# Designing a minibinder for a PepSY domain-containing protein

The target is a PepSY domain-containing protein from Acidobacteriota, possibly one domain of a larger chain.

Target sequence: MTMRLSTLALSSAIALAAHAASNVVPTPTRSACRATLSQADARLLAAATPNARAFQQNLHASLSTAIERSNATNVAVRVQATTPDHGKQEVGVYTVNLRSGRVTDDDQEPADDRETGAVRQRLIAKHCH

Its binding site combines a helical face, neighboring strands and several loops, which the 63-residue starting binder meets mainly with its first two helices.

Starting binder: MAKKLTEREEENVEFGVKVLLDEAEKGRSVDGVLSFMADLAESNPAAIEKMAEYIEIFAKERA

Co-folded model of the target and the binder:
């Protein structure tokens, strides 16, 4: 238990940094991409919201997602958490803008944080050449 | 601006308190559920007062 937090965090950061350094020459223009995210991307963003992560990390829940509504611009994703010992609980319904990757809750308040944003940037980058 | 709990956030607070009391009653570790509740409060500080309300309600029901 005590080794898990330090070792995993450091190893992940080192691996990401090494990968980015090896690509320094071939990817000079990553900032100009205007990708439209997919419904699969929206599911990943909704599952990466702070409340969804709290269920997963702290209550050891398995997260599931379902598209509740969608159009060309916005996707509403229902996130449910299933705990082994305390049943199922709905985390929330999150609206994801497919152009920006922004995530809002039922009150149209921001529902993403820095870690959700990191996921968003990785998804946007995957759509860029 | 004061941010109030959404109905969903309130339901998640209620769920967290039920888990807390269940685990405490069984003599199990409550560290995970306390971290869960701390994360809810960080996301929306209004959750703290609601936690106190649900703890009072459910503690009476279990007495």
């Amino acid at each position: 238990m005590t080794m898990r937090l330090s070792t995993l965090a450091l190893s992940s950061a080192i691996a990401l940094a090494a990968h980015a350094a090896s690509n320094v020459v071939p990817t000079p223009t990553r900032s100009a991409c205007r990708a439209t995210l997919s419904q699969a991307d929206a599911r990943l963003l909704a599952a990466a919201t702070p409340n969804a992560r709290a269920f997963q990390q702290n209550l050891h829940a398995s997260l599931s997602t379902a598209i509740e509504r969608s159009n060309a611009t916005n996707v509403a994703v229902r996130v449910q958490a299933t705990t082994p010992d305390h049943g199922k609980q709905e985390v929330g319904v999150y609206t994801v803008n497919l152009r920006s990757g922004r995530v809002t809750d039922d009150d149209q308040e921001p529902a993403d944080d820095r870690e959700t944003g990191a996921v968003r940037q990785r998804l946007i980058a995957k759509h860029c050449h | 601006m004061a941010k109030k709990l959404t109905e969903r956030e309130e339901e998640n607070v209620e769920f967290g308190v039920k888990v807390l009391l269940d685990e405490a009653e069984k003599g199990r570790s409550v560290d995970g559920v306390l971290s869960f509740m701390a994360d809810l409060a960080e996301s929306n500080p209004a959750a703290i007062e609601k936690m106190a309300e649900y703890i009072e309600i459910f503690a009476k029901e279990r007495a």

All structures and binding changes here are computed predictions, not measurements. Each trial makes replacements in the current lead, the best design so far, and is compared with it.

## Trial 1: What does F15A/V19S/E23D do in helix 1?

Result: Predicted affinity falls sharply. In the lead, binder Phe15 rests against target Phe55, Leu59, Thr83, His86 and Gln89, while binder Val19 and Glu23 touch target His86, the glutamate through a hydrogen bond. Shortening all three probably removes too much contact surface, and the variant has no reliable pose.

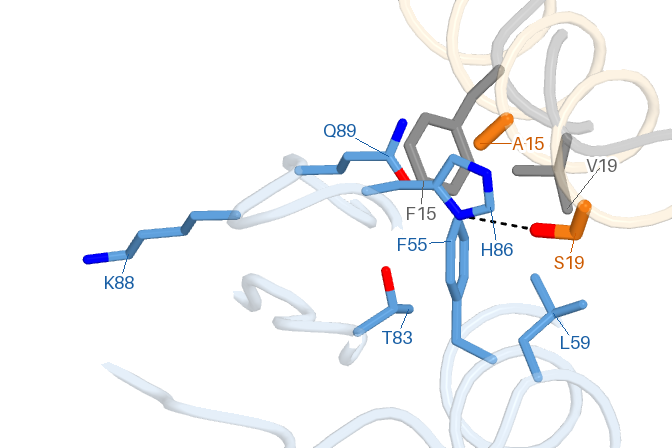
F15A and V19S near target Phe55, Leu59 and His86, with old side chains gray, new ones orange and target residues blue. Throughout, dashed lines are the polar contacts of just the one model drawn; some don't hold up in repeat predictions, and the text doesn't count them.

## Trial 2: How does V19K/G32Y/S35F fare across helices 1 and 2?

Result: It comes out far behind in the prediction. Binder Val19 sits against target His86, Gly32 grazes target Asn58 and Leu59, and Ser35 leans on Asn58. A long lysine and two aromatic rings may crowd these spots, but without a dependable pose the cause stays uncertain.

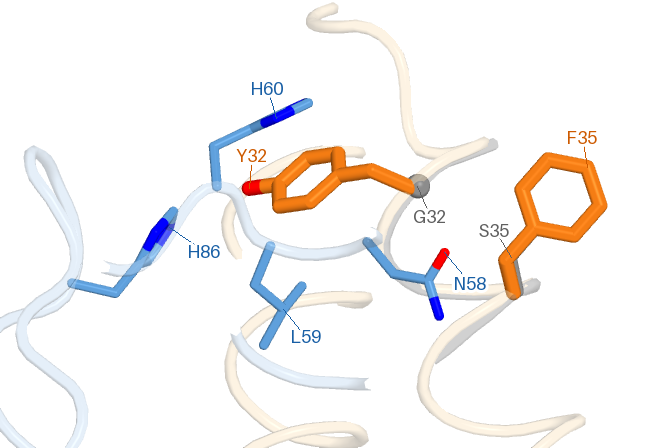
G32Y and S35F, laid onto the lead's pose, near target Asn58, Leu59 and His60.

## Trial 3: What follows from S35T/F36Y in helix 2?

Result: Predicted affinity drops steeply. Binder Thr35 keeps serine's contact with target Asn58. Tyr36 retains target Phe55 and Leu59 but loses Ala54, and binder Asp39 lets go of both Ala54 and Asn58. The added hydroxyl may suit this nonpolar patch poorly, although threonine's extra methyl could also contribute.

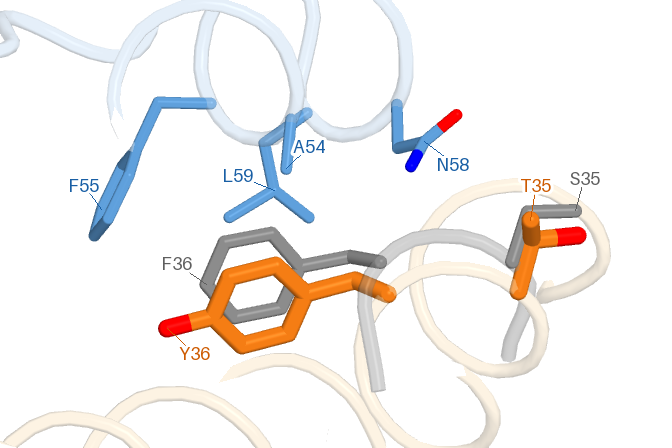
F36Y and S35T beside target Ala54, Phe55, Asn58 and Leu59.

## Trial 4: What happens with R8V/N12W/F36W in helices 1 and 2?

Result: The prediction puts it far behind, with no trustworthy pose. In the lead, binder Arg8 forms a salt bridge with target Glu90, and Asn12 touches target Phe55 while hydrogen-bonding to Gln89 and the Val91 backbone. Valine cannot pair with an acid, and tryptophans at 12 and 36 may be too bulky around Phe55.

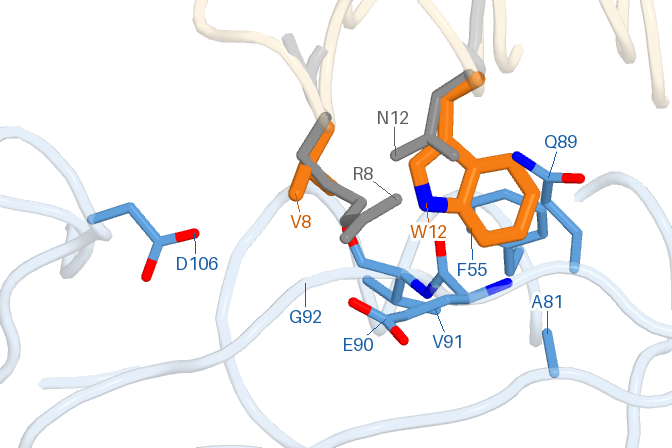
N12W and R8V, laid onto the lead's pose, near target Phe55, Gln89, Glu90 and Val91.

## Trial 5: What does F36E do in helix 2?

Result: Predicted affinity falls heavily, and no convincing complex forms. Binder Phe36 covers target Ala54, Phe55 and Leu59, all nonpolar. Glutamate removes that ring and offers a charge these residues cannot pair with, so this single replacement suggests the patch needs a hydrophobic partner.

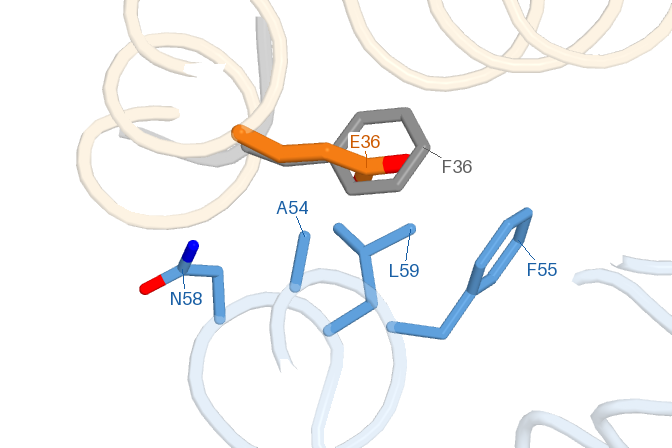
F36E, laid onto the lead's pose, facing target Ala54, Phe55 and Leu59.

## Trial 6: How does R28K/L40V, in a loop and helix 2, compare?

Result: It comes out behind in the prediction. Binder Lys28 makes a salt bridge with target Asp85, which arginine only brushed, while Val40 loses leucine's faint contact with target Asn51. The shorter, beta-branched valine may suit the helix less well, but the contacts alone do not explain the decline.

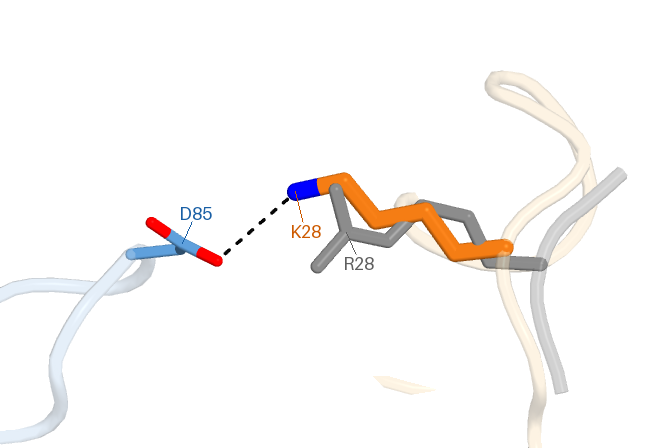
R28K beside target Asp85.

## Trial 7: What comes of F15Q/R28Y, in helix 1 and the following loop?

Result: Predicted affinity is much lower, and the pose is unreliable. Glutamine replaces the broad ring of binder Phe15, which spans target Phe55 to His86, with a flexible polar chain. That seems the likelier cause, since binder Arg28 hardly meets target Asp85, but the replacements are not tested separately.

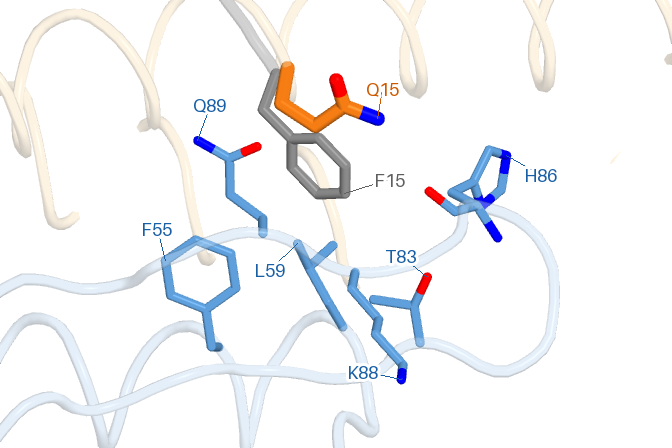
F15Q, laid onto the lead's pose, among target Phe55, Leu59, Thr83, His86 and Gln89.

## Trial 8: What does N12S change in helix 1?

Result: The variant lands far behind in the prediction. Binder Ser12 only skims target Phe55 and loses asparagine's hydrogen bonds to Gln89 and Val91. Nearby, binder Arg8 loses target Val91 while gaining a salt bridge with Asp106. Serine is probably too small to fill the space beside Phe55.

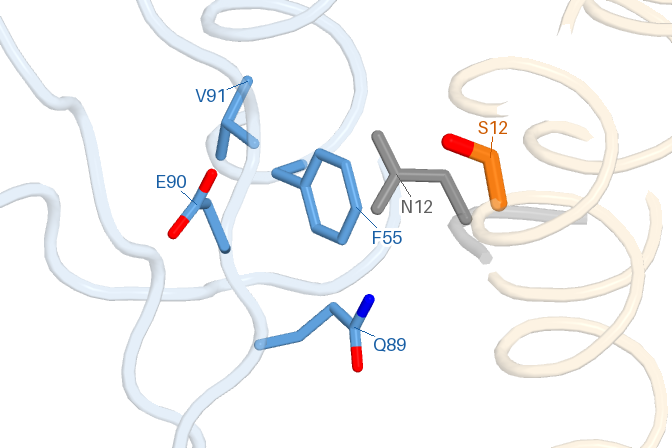
N12S near target Phe55, Gln89 and Val91.

## Trial 9: How does V19I/G32V/S35Y fare in helices 1 and 2?

Result: Predicted affinity falls a long way, with no credible pose. These positions face target His86, Asn58 and Leu59, and each side chain grows. As in trial 2, crowding is plausible, though no single replacement can be blamed.

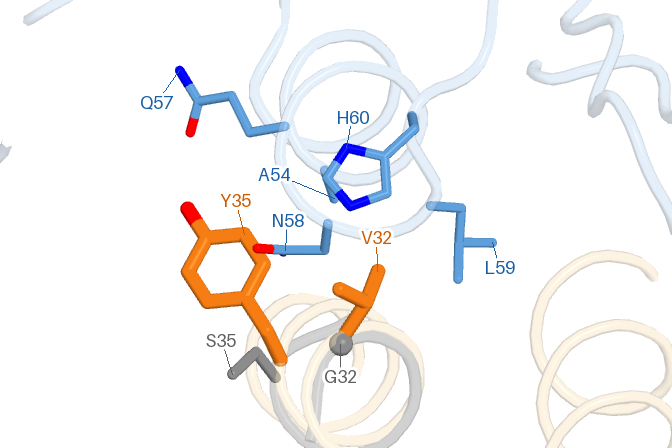
G32V and S35Y, laid onto the lead's pose, near target Asn58, Leu59 and His60.

## Trial 10: What does V19Y do in helix 1?

Result: It comes out far behind in the prediction. Binder Val19 offers a compact nonpolar surface to target His86. Tyrosine could in principle stack with a histidine, but no stable placement emerges, suggesting too little room for the ring.

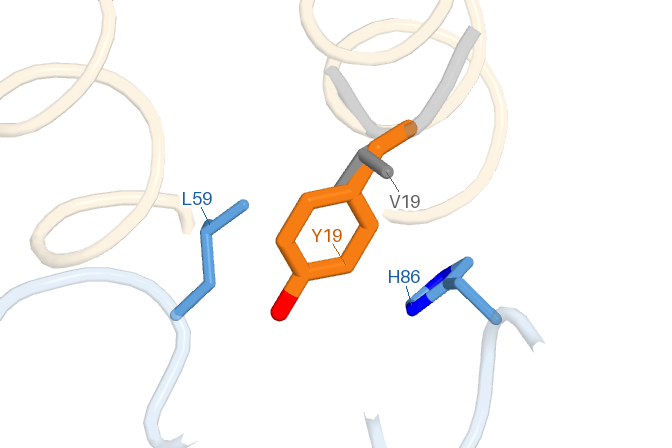
V19Y, laid onto the lead's pose, near target Leu59 and His86.

## Trial 11: What follows from G32D in helix 2?

Result: Predicted affinity rises sharply. Binder Gly32 only grazes target Asn58 and Leu59, whereas Asp32 reaches target His60 with a hydrogen bond. A short carboxylate is a good acceptor for histidine, and replacing flexible glycine may also steady the helix. G32D is carried forward into the current lead.

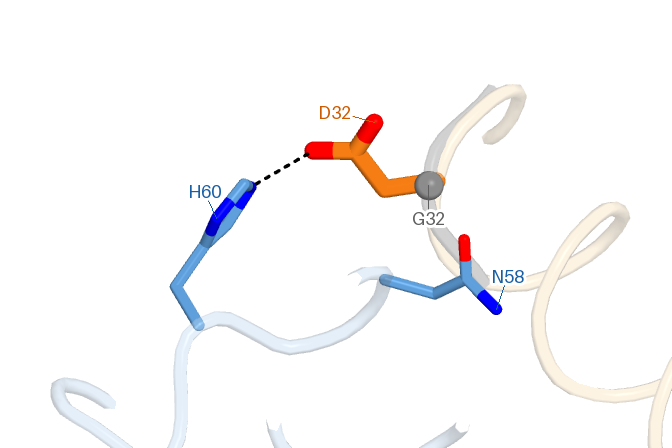
G32D beside target Asn58 and His60.

## Trial 12: How does D39H/L40N compare in helix 2?

Result: Predicted affinity is essentially unchanged. Binder His39 keeps aspartate's contact with target Ala54, adds Pro50, and trades a hydrogen bond with Asn58 for one with Asn51. Binder Asn40, like leucine, scarcely reaches target Asn51. Gains and losses appear to cancel, and neither replacement is kept.

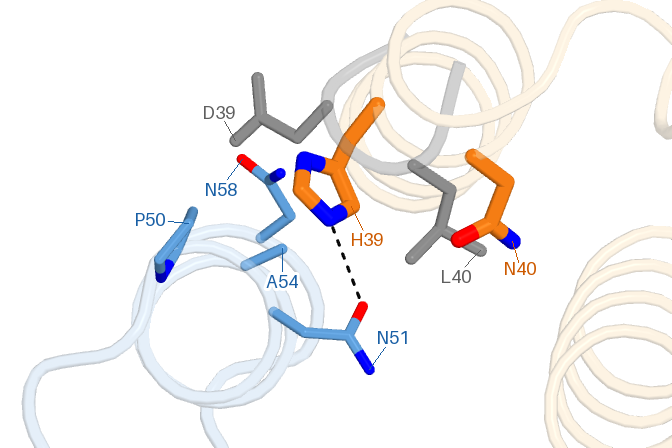
D39H and L40N near target Pro50, Asn51, Ala54 and Asn58.

## Trial 13: What happens with N12I/D39S/K50L across all three helices?

Result: It comes out ahead in the prediction. Binder Ile12 gives up asparagine's hydrogen bonds and nestles against target Phe55 and Val91. Those bonds are therefore dispensable here, perhaps because isoleucine fills space that serine could not.

Binder Ser39 keeps the hydrogen bond to target Asn58 but loses Ala54, and position 50 has no lasting target contact before or after. Elsewhere, binder Leu40 settles against target Asn51 and Phe15 loses target Leu59. The gain belongs to the three replacements together, and all join the current lead.

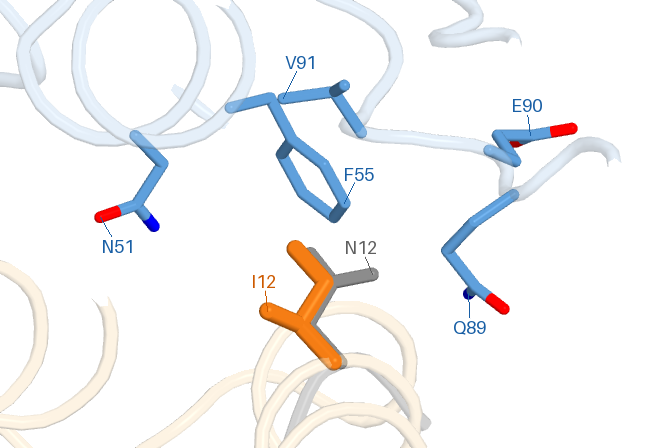
N12I among target Asn51, Phe55, Gln89 and Val91.

## Trial 14: What does R8K/F15D/L40K do in helices 1 and 2?

Result: Predicted affinity drops greatly, leaving no reliable pose. In the current lead, binder Arg8 pairs with both target Glu90 and Asp106, which lysine's single amino group may struggle to match. Binder Asp15 puts a charge where a ring met target Phe55, and Lys40 replaces the leucine against target Asn51. Any of these could contribute.

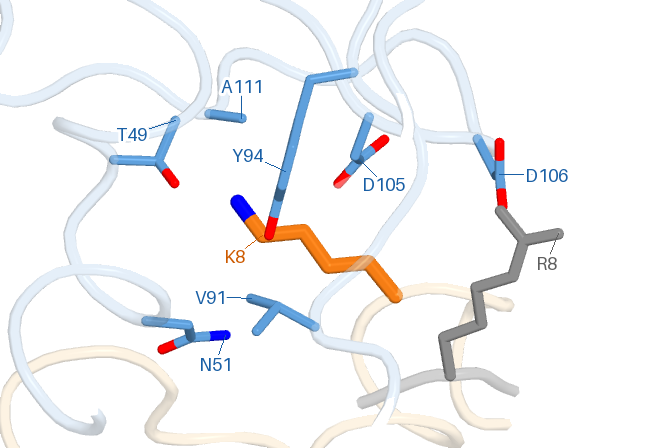
R8K, laid onto the lead's pose, near target Val91, Asp105 and Asp106.

## Trial 15: What comes of I12F/E23D/S39D in helices 1 and 2?

Result: The prediction places it well behind, by a large margin and without a dependable pose. Binder Phe12 may overfill isoleucine's space by target Phe55 and Val91, and Asp23 may fall short of glutamate's hydrogen bond to target His86. Asp39 seems less suspect, since it bonded to target Asn58 in earlier leads just as serine does.

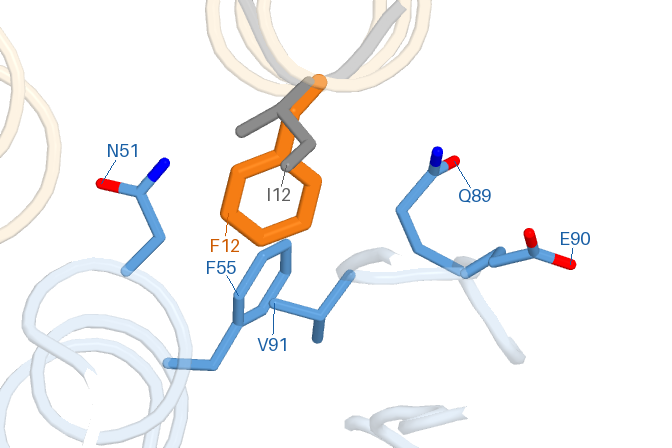
I12F, laid onto the lead's pose, near target Phe55, Gln89 and Val91.

## Trial 16: How does E14K/A47Y fare in helices 1 and 3?

Result: Predicted affinity rises. Binder Ala47 has no consistent target contact, but the longer Tyr47 hydrogen-bonds to target Asn51. Position 14 stays off the interface. Binder Glu9 also bonds to target Asn51, Leu40 gains target Ala54 and Ser43 meets target Pro50, while binder Arg28 loses a salt bridge with target Asp85.

Broader coverage of the target helix plausibly explains the gain, although Lys14 could help indirectly. Both replacements are carried forward.

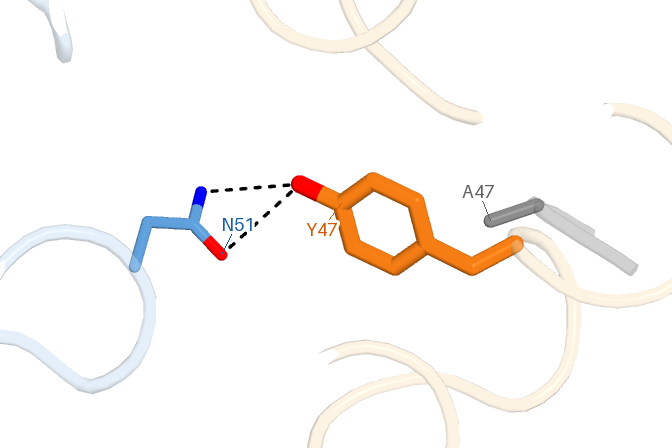
A47Y beside target Asn51.

## The final design

The best design overall carries N12I/E14K/G32D/D39S/A47Y/K50L. It comes out far ahead of the start in the prediction, with a confidently modelled interface.

Final binder: MAKKLTEREEEIVKFGVKVLLDEAEKGRSVDDVLSFMASLAESNPAYIELMAEYIEIFAKERA

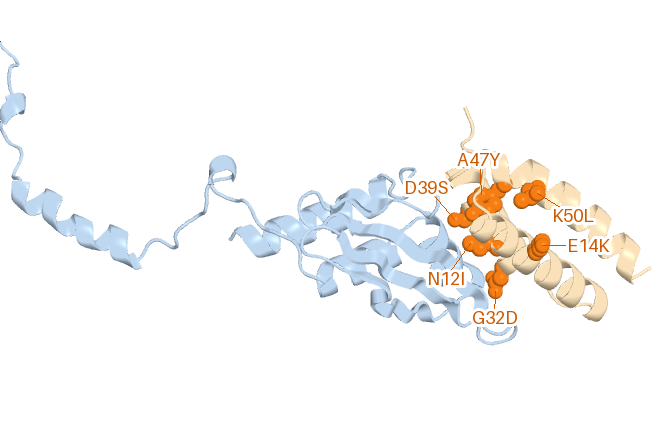
The final complex, with the target pale blue, the binder pale orange and side chains that differ from the start as orange spheres.

## What this target wants from a binder

The predictions favor a hydrophobic center around target Phe55, supplied by binder Phe15, Phe36 and a medium-sized side chain such as Ile12. Around it, they favor polar partners: binder Arg8 for target Glu90 and Asp106, Glu23 alongside compact Val19 for target His86, and Tyr47 with Leu40 near target Asn51. Binder Asp32, bonding to target His60, is the only gain traced to a single replacement. Position 39 appears more tolerant.

The predictions disfavor glutamate at binder position 36, serine at 12 and tyrosine at 19, each tested alone. Evidence from combined replacements also argues against small or polar side chains at 15, aromatic rings at 12, bulky or beta-branched residues at 32 and 35, enlarging Phe36, replacing Arg8 and shortening Glu23.